A minibinder against a Limnohabitans integrase

The site on this integrase from unclassified Limnohabitans posed a problem in mixed chemistry. Its helices offered leucine, valine, phenylalanine and alanine side chains, which favor a close nonpolar fit, while lysines, histidines and small polar residues lay around them. A binder had to cover the oily surface without leaving those polar neighbors short of partners. Every structure and outcome here, including each judgment about binding, came from computation and was never measured.

The target, possibly one domain of the full protein: MAAAKSLTPAELQRVLAYIDTQAYAQRNRAMLMMTVAAGLRVSEVAGLTLGDVLDSTGAVRSEVFLASHRVKHGHARTIFINSRLQQELATFIATRTHLDPSFPLFASHRGPRRHFSPNTLAQHFYWLYRKAGVSGASSHSGRKTFLTSLASQGISVFVLAKLAGHKDIKTTMRYVTTSDDMLRKAVELV

The 65-residue starting binder: MSDLEKDLEDINKHGKNFIAKFESLGADPYDKKAKKKLKKEFLKEGYSEKIIDLALEILLMIFGD

In silico complex, binder last:
Amino acid sequence: MAAAKSLTPAELQRVLAYIDTQAYAQRNRAMLMMTVAAGLRVSEVAGLTLGDVLDSTGAVRSEVFLASHRVKHGHARTIFINSRLQQELATFIATRTHLDPSFPLFASHRGPRRHFSPNTLAQHFYWLYRKAGVSGASSHSGRKTFLTSLASQGISVFVLAKLAGHKDIKTTMRYVTTSDDMLRKAVELV
Amino acid sequence: MSDLEKDLEDINKHGKNFIAKFESLGADPYDKKAKKKLKKEFLKEGYSEKIIDLALEILLMIFGD
């Protein structure tokens, strides 16, 4: 099984520049940034609703809680949305005419109430990278880029494991203390 | 400071190097050949087998599905 590669900063900018020349630029830009700047899996991106990211005042939240039934492997986690990603989301949401909290954040071309399927969105990312001229990338590349970018800046591997949301080795995590403030500060480095 | 705390501090100190080496081998936490090769390379760099095994567990937590 071949693993997806991480994107370099130049490759990320190349993909963003390509998105900006295509239809649905703001939506596709925000979807990419949810993976690269918040570490979401494609299935998690596909399942987001407007209510997940907008508070009762209509402002973009800095934290999104994903309950266990909404995530792969059933491990609930908090997604931390940094200032840059909040701005990307606000810009995209400003293009929407209907802000019903139950509607998908990222609607497919079939209508404002239609989520992408996880498979369709994975295909979207695969072809996005190929059309942008970035070889070796796949739907996992955004999340891997998020984690490796923070690692390269010296972020604790334990903070990275917590941000990844993986329920792997509870024994190891018993001896590691992390705080929401540490996680929030970490994501601002992306 | 316990031995585990020292081991965790060592892993965190060198986390950048662990992840870079992992990526150079394809970044697949389930690939037994890649893990074996990664372990060989870390032994060559002077890490103990205990620390390497713990690092591999943490890499699975970061990059596993």
């Amino acid at each position: 099984m071949a693993a997806a590669k991480s994107l370099t900063p130049a490759e990320l900018q190349r993909v963003l520049a390509y998105i900006d020349t295509q239809a649905y630029a703001q939506r596709n830009r925000a979807m990419l940034m949810m993976t690269v700047a918040a570490g979401l899996r494609v299935s998690e991106v596909a399942g987001l609703t407007l209510g997940d990211v907008l508070d009762s005042t209509g402002a973009v939240r800095s934290e999104v809680f994903l309950a266990s039934h909404r995530v792969k492997h059933g491990h609930a986690r908090t997604i931390f949305i940094n200032s840059r990603l909040q701005q990307e989301l606000a810009t995209f949401i400003a293009t929407r005419t209907h802000l019903d909290p139950s509607f998908p954040l990222f609607a497919s071309h079939r209508g404002p109430r239609r989520h992408f399927s996880p498979n369709t969105l994975a295909q979207h990312f695969y072809w996005l990278y190929r059309k942008a001229g970035v070889s070796g990338a796949s739907s996992h590349s955004g999340r891997k880029t998020f984690l490796t970018s923070l690692a390269s800046q010296g972020i604790s591997v334990f903070v990275l494991a917590k941000l990844a949301g993986h329920k792997d080795i509870k024994t190891t995590m018993r001896y590691v203390t992390t705080s929401d403030d540490m996680l929030r500060k970490a994501v601002e480095l992306v | 400071m316990s031995d585990l705390e020292k081991d965790l501090e060592d892993i965190n100190k060198h986390g950048k190097n662990f992840i870079a080496k992992f990526e150079s081998l394809g970044a697949d936490p389930y690939d037994k050949k890649a893990k074996k090769k990664l372990k060989k390379e870390f032994l060559k760099e002077g890490y103990s087998e205990k620390i390497i095994d713990l690092a591999l567990e943490i890499l699975l937590m970061i990059f596993g599905d």

In the starting model, the binder engaged the target mainly through its first and third helices. From helix 1, Leu8 lay against the target's Phe158, Asn12 and Lys16 made hydrogen bonds, and Ile19 covered the target's Ala151. From helix 3, Ile58, Met61, Ile62 and Phe63 supplied nonpolar contacts, and the tail ended with Asp65 paired to the target's Lys72. Each mutant was made from the best design so far and compared with it, and all edits refer to binder residues.

1. The edit I62L was predicted to be damaging. In helix 3 of the binder, Ile62 had nestled among the target's Leu147, Val157, Leu160 and Ala161, and with leucine there the binder could not be placed reliably. The two side chains have the same size and similar hydrophobicity, but isoleucine branches closer to the backbone. This pocket therefore seemed to select for shape as well as oiliness, and Ile62 stayed.

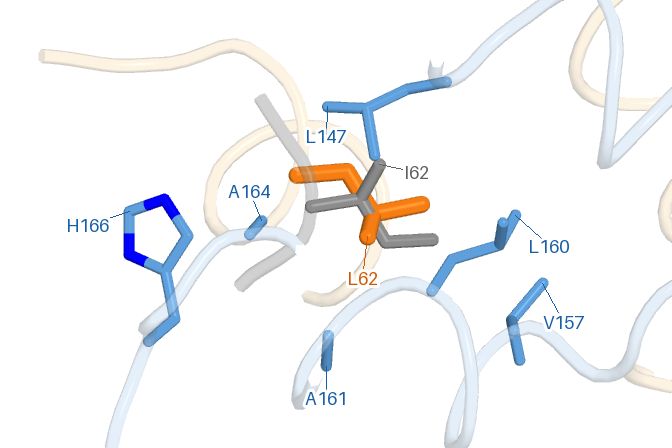
The I62L edit near the target's Leu147, Val157, Leu160 and Ala161, with the old side chain in gray, the new one in orange and target residues in blue. Dashes in these pictures mark polar contacts in a single prediction; the discussion ignores those that don't recur across predictions.

2. Together, L8F and I58A were predicted to be damaging. The binder's Leu8, in helix 1, and Ile58, in helix 3, had both touched the target's Phe158, and Ile58 had also reached Val157. The mutant had no trustworthy docked position. Enlarging one side chain while shrinking the other may have spoiled the fit around the Phe158 ring, although the effects could not be separated. Neither edit was kept.

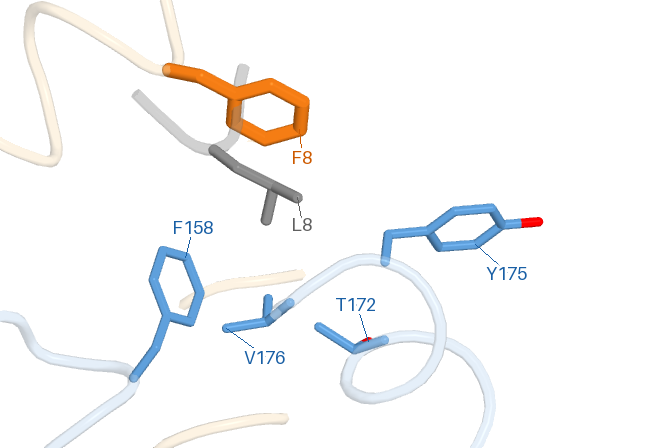
L8F, with the mutant laid onto the earlier design's pose, near the target's Phe158, Thr172, Tyr175 and Val176.

3. The pair E23D and M61L was predicted to be advantageous. In helix 1, the binder's Glu23 had hydrogen-bonded to the target's Ser6 and rested on Thr148. Asp23 kept both interactions and added a salt bridge to the target's Lys144, perhaps because its shorter side chain positioned the charge better. In helix 3, Met61 had touched the target's Ile169 and Met173, whereas Leu61 in this model made a backbone hydrogen bond to His166. The binder's Ile19 also gained contact with the target's Thr148, and its Gly26 formed a backbone hydrogen bond with the target's Ala4. Neither edit could take sole credit, and both were carried forward in the new best design so far.

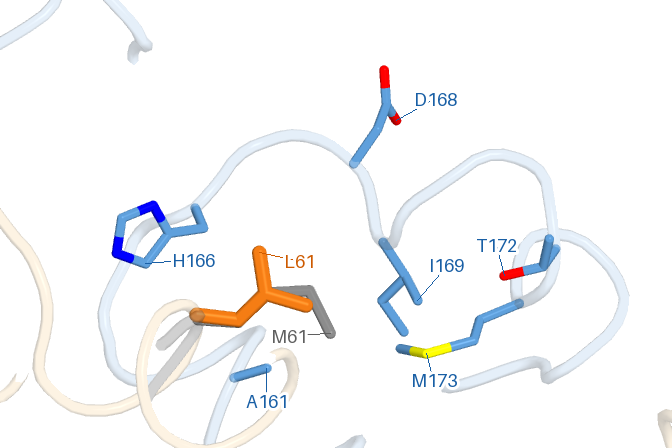
M61L beside the target's Ala161, His166, Ile169 and Met173.

4. For K21I, the predicted effect was advantageous. Neither lysine nor isoleucine at this helix 1 position made a lasting contact with the target, and the hydrogen bond between the binder's Gly26 and the target's Ala4 disappeared. The contacts thus did not explain the gain, which may have arisen within the binder itself. Ile21 joined Asp23 and Leu61 in the best design so far.

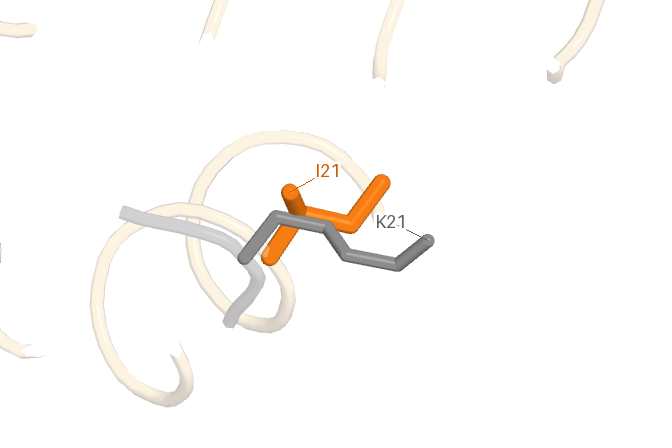
K21I, with no target residue close enough to be drawn.

5. Combining E57G with L61F was predicted to be severely damaging. In the best design so far, the binder's Glu57 formed a salt bridge with the target's Lys170, and Leu61, a turn further along helix 3, lay against Ile169 and Met173. No dependable complex emerged for the mutant. Glycine removed the charge and tends to loosen helices, while the rigid phenylalanine ring may have been too bulky. Either could have been responsible, and both edits were dropped.

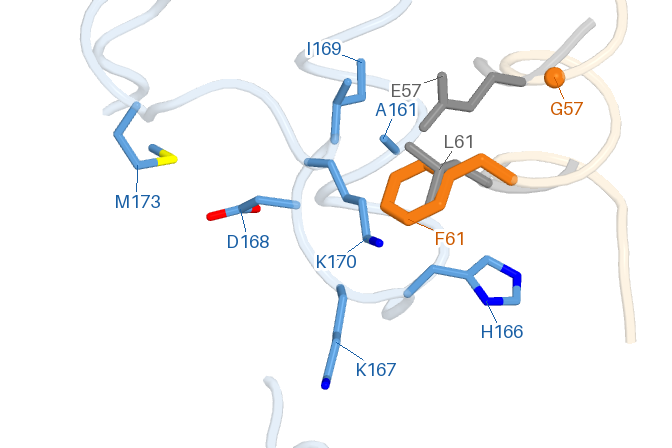
L61F and E57G near the target's His166, Ile169, Lys170 and Met173.

6. The mutant with D23Q and E41K was predicted to be highly damaging, and its placement on the target became uncertain. The binder's Asp23 had linked the target's Ser6, Lys144 and Thr148, and neutral glutamine could not have kept the salt bridge. Glu41, in helix 2, had no persistent target contact, but reversing its charge might have disturbed the binder or made it less attractive to a lysine-bearing site. Both edits were discarded with their separate roles unresolved.

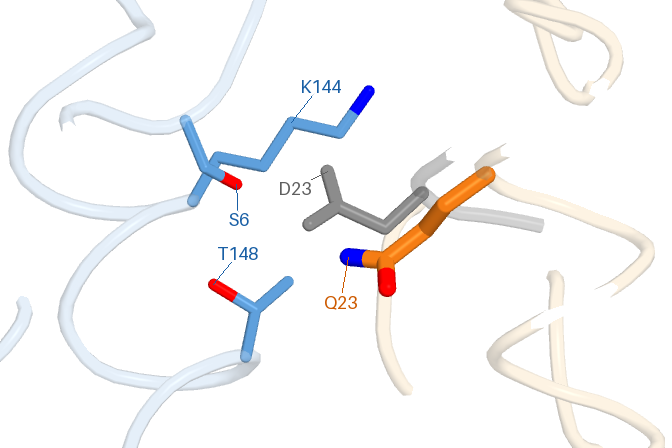
D23Q among the target's Ser6, Lys144 and Thr148.

7. The edits L8M and F22V were predicted to be strongly damaging. Near opposite ends of helix 1, the binder's Leu8 had met the target's Phe158, and Phe22 had leaned on Lys144, whose long hydrocarbon stem can serve as a nonpolar surface. The mutant could not be docked with any certainty. Methionine is more flexible than leucine, and valine is much smaller than phenylalanine and less suited to a helix, so either end might have lost its fit. The original residues remained.

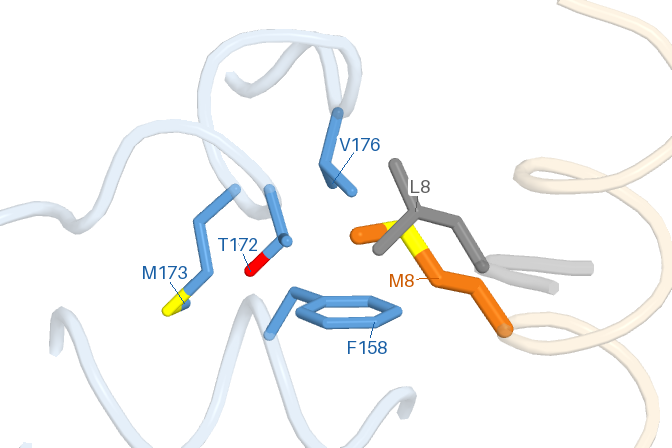
L8M near the target's Phe158, Thr172, Met173 and Val176.

8. Pairing G15A with D23N, both in helix 1, was predicted to be very damaging. The binder's Ala15 only grazed the target's Val157, as Gly15 had. Asn23 hydrogen-bonded to the target's Thr148 but lost the links that aspartate had made to Ser6 and Lys144. The loss spread to neighbors, as the binder's Ile19 and Phe63 came away from Thr148 and Phe22 from Lys144. This pointed toward position 23, although this mutant alone could not clear Ala15. Neither edit was retained.

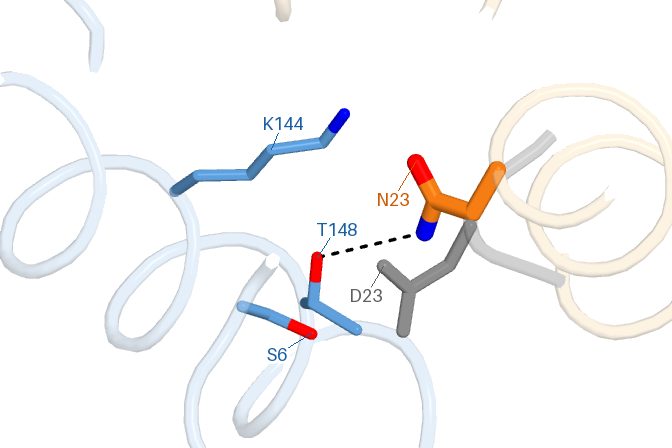
D23N with the target's Ser6, Lys144 and Thr148.

9. On its own, L60K was predicted to be damaging. This helix 3 position had no consistent contact with the target as either leucine or lysine, so the interface offered no direct explanation. Leu60 may have helped hold the binder's helices together, a job that a charged side chain would do poorly. The leucine was kept.

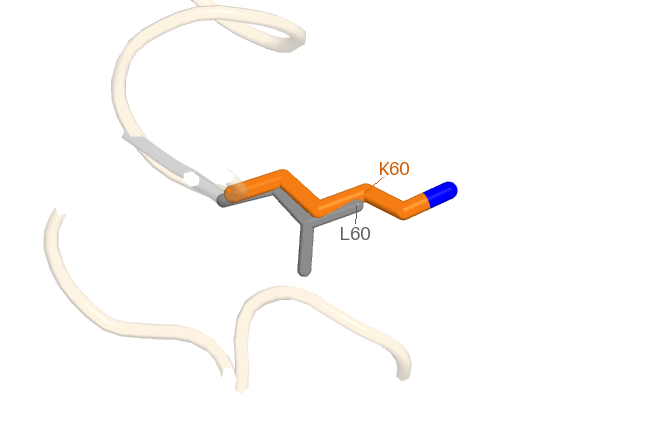
L60K, with no target residue near enough to appear.

10. The prediction for D28L was that it would be severely damaging. The binder's Asp28, in the loop after helix 1, had touched the target's Ala2, and the leucine mutant yielded no credible bound arrangement. That modest contact hardly accounted for so large a change. Aspartate often steadies turns by hydrogen-bonding to nearby backbone, which leucine's side chain cannot do, so the loop's shape may have been at stake. Asp28 stayed.

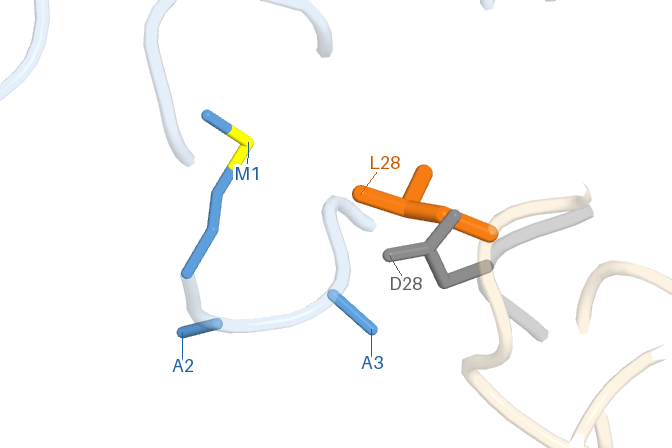
D28L near the target's Met1, Ala2 and Ala3.

11. Made alone, D23N was predicted to be damaging. As in mutant 8, the binder's Asn23 traded the interactions with the target's Ser6 and Lys144 for a hydrogen bond to Thr148, and Ile19, Phe22 and Phe63 lost the same contacts. Asparagine is nearly the same shape as aspartate, so the negative charge seemed to be what held this region together. The starting Glu23 had been charged without forming the bridge, suggesting that length mattered too. The larger drop in mutant 8 hinted that G15A had carried a cost of its own. Asp23 was retained.

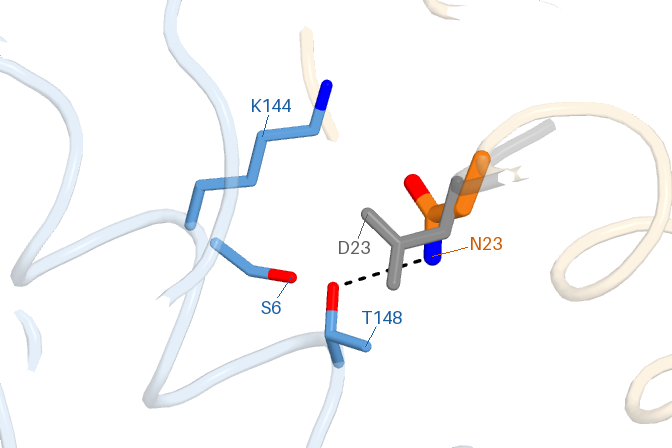
The single edit D23N beside the target's Ser6, Lys144 and Thr148.

12. The edit G64Y was predicted to be heavily damaging. In the tail after helix 3, the binder's Gly64 had made a backbone hydrogen bond to the target's His166, and with tyrosine the binder found no convincing position. Tyrosine has the same backbone groups, but glycine can adopt angles that other residues resist and needs very little room. Strain or crowding was a plausible cause, and the glycine remained.

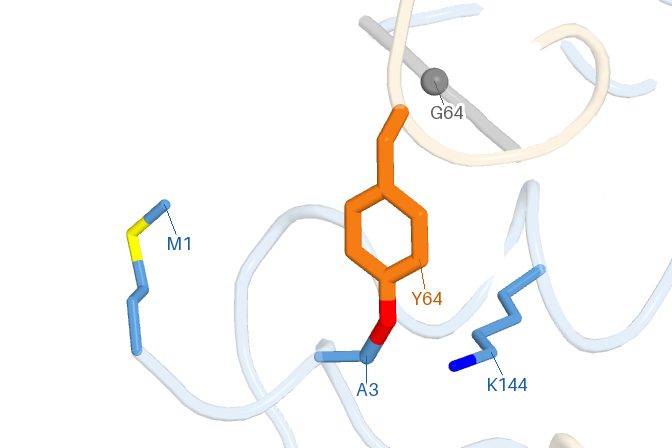
G64Y near the target's Met1, Ala3 and Lys144.

13. Taken together, D28Q and L61E were predicted to be strongly damaging. In the binder's loop, Gln28 lost the contact that aspartate had made with the target's Ala2. In helix 3, Glu61 still reached the target's Ile169 but no longer met Met173. New contacts from the binder's Tyr30 to the target's Met1, and from Ile58 to Thr172, did not compensate. A charge beside nonpolar residues may have been costly, as may a second replacement of Asp28, and both edits were set aside.

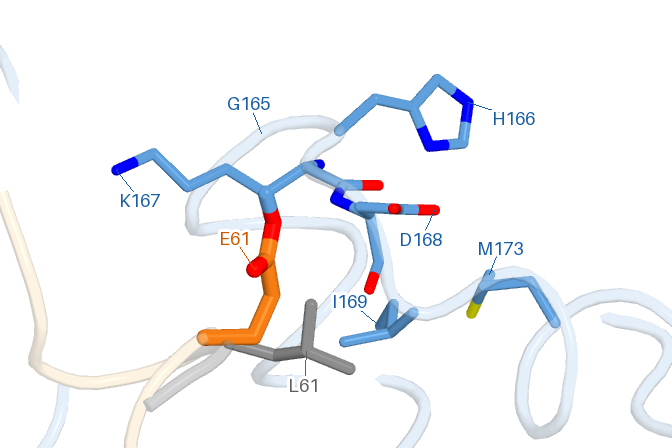
L61E near the target's His166, Asp168, Ile169 and Met173.

14. The double edit D23G and A27G was predicted to be highly damaging, leaving the bound geometry unresolved. Glycine at binder position 23 removed the side chain that had engaged the target's Ser6, Lys144 and Thr148, while Ala27, in the following loop, had only brushed Lys144. Losing aspartate was a likely contributor given mutant 11, though two new glycines could also have made this stretch too flexible. Neither was adopted.

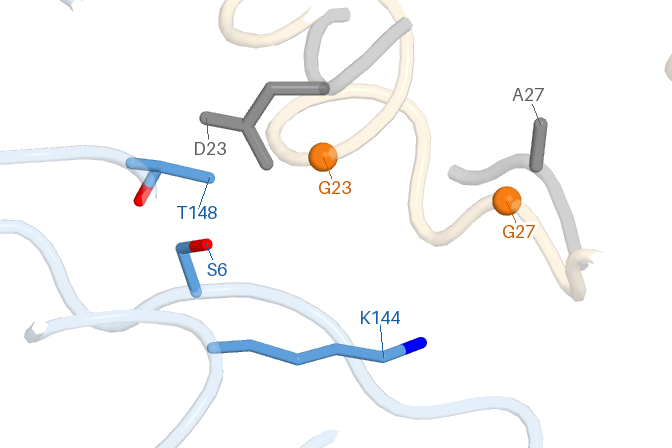
D23G and A27G with the target's Ser6, Lys144 and Thr148.

15. For K16I, the predicted outcome was severely damaging. From helix 1, the binder's Lys16 had lain along the target's Ser152 and hydrogen-bonded to its backbone. Ile16 touched the target's Gly154 instead, and the binder's Asp28 lost contact with Ala2. A short nonpolar side chain cannot satisfy a backbone carbonyl, so the position appeared to need lysine's reach and its donor group. Lys16 was kept.

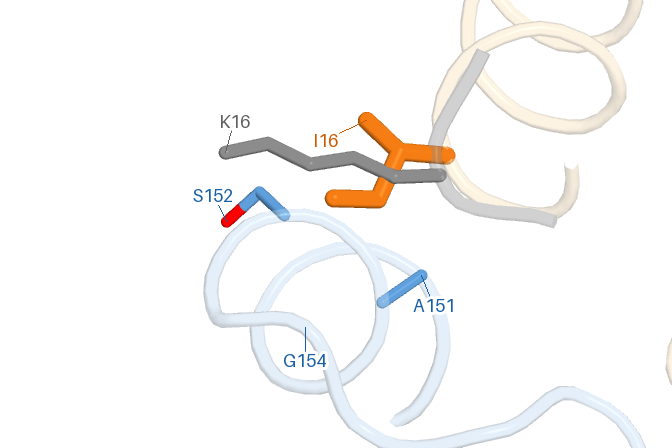
K16I near the target's Ala151, Ser152 and Gly154.

16. The edit I11V was predicted to be advantageous. The binder's Ile11, in helix 1, had only skimmed the target's Val157 and Phe158, and valine had no regular contact at all. However, the neighboring Asn12 now rested against the target's Val157, and the binder's Asp28 reached Ala3. Trimming one carbon may have let the helix settle more closely. Val11 was carried forward into the best design so far.

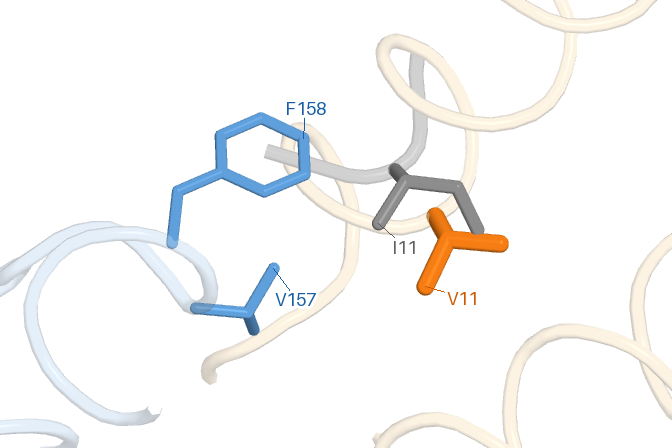
I11V beside the target's Val157 and Phe158.

17. Jointly, A27E and D65I were predicted to be damaging. At the end of the binder's tail, Ile65 preserved the backbone hydrogen bond to the target's His73 but lost the salt bridge and side-chain contact that aspartate had made with Lys72. In the loop, Glu27 lightly touched the target's Ala3, where Ala27 had brushed Lys144, and the binder's Asp28 lost its contact with Ala3. The missing charge pair was a reasonable suspect, but it was not tested alone. Both edits were left out.

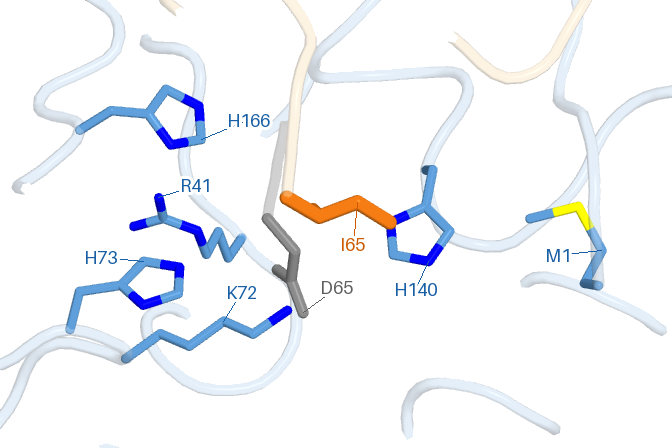
D65I among the target's Arg41, Lys72, His73 and His166.

The best design overall was mutant 16, which carried I11V, K21I, E23D and M61L. It was predicted to be far better than the start, and its interface was modelled with confidence.

Its sequence: MSDLEKDLEDVNKHGKNFIAIFDSLGADPYDKKAKKKLKKEFLKEGYSEKIIDLALEILLLIFGD

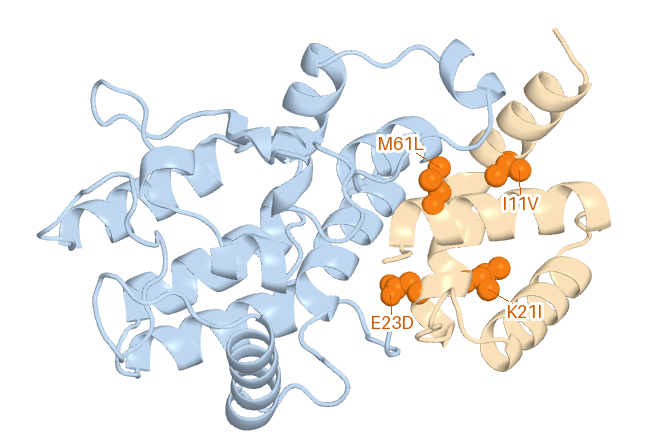
The whole final complex, with the target in pale blue, the binder in pale orange and the side chains that differ from the start as orange spheres.

For this target, the predictions favored a closely fitted nonpolar center. The binder's Ile62 filled the pocket formed by the target's Leu147, Val157, Leu160 and Ala161, where even leucine fared worse. Around it, Leu8 covered the target's Phe158, Ile58 met Val157, Leu61 met Ala161, His166 and Met173, and Ile19, Phe22 and Phe63 shared the surface from Lys144 to Ala151. These surrounding positions were edited only in pairs or not at all, so their ideal sizes remained less certain.

At the edges, the predictions favored specific polar partners: a short acidic side chain at binder position 23 for the target's Lys144 and Ser6, a long donor at 16 for the Ser152 backbone, and glycine at 64 beside His166. The binder's Asn12, bonded to the Val157 backbone, and Asp65, paired with Lys72, completed the rim, though neither was tested alone. The models also preferred Asp28 in the loop and Val11, Ile21 and Leu60 outside direct contact. They argued against neutralizing Asp23, making Lys16 or Asp28 nonpolar, adding bulk at 64 or putting a positive charge at 60.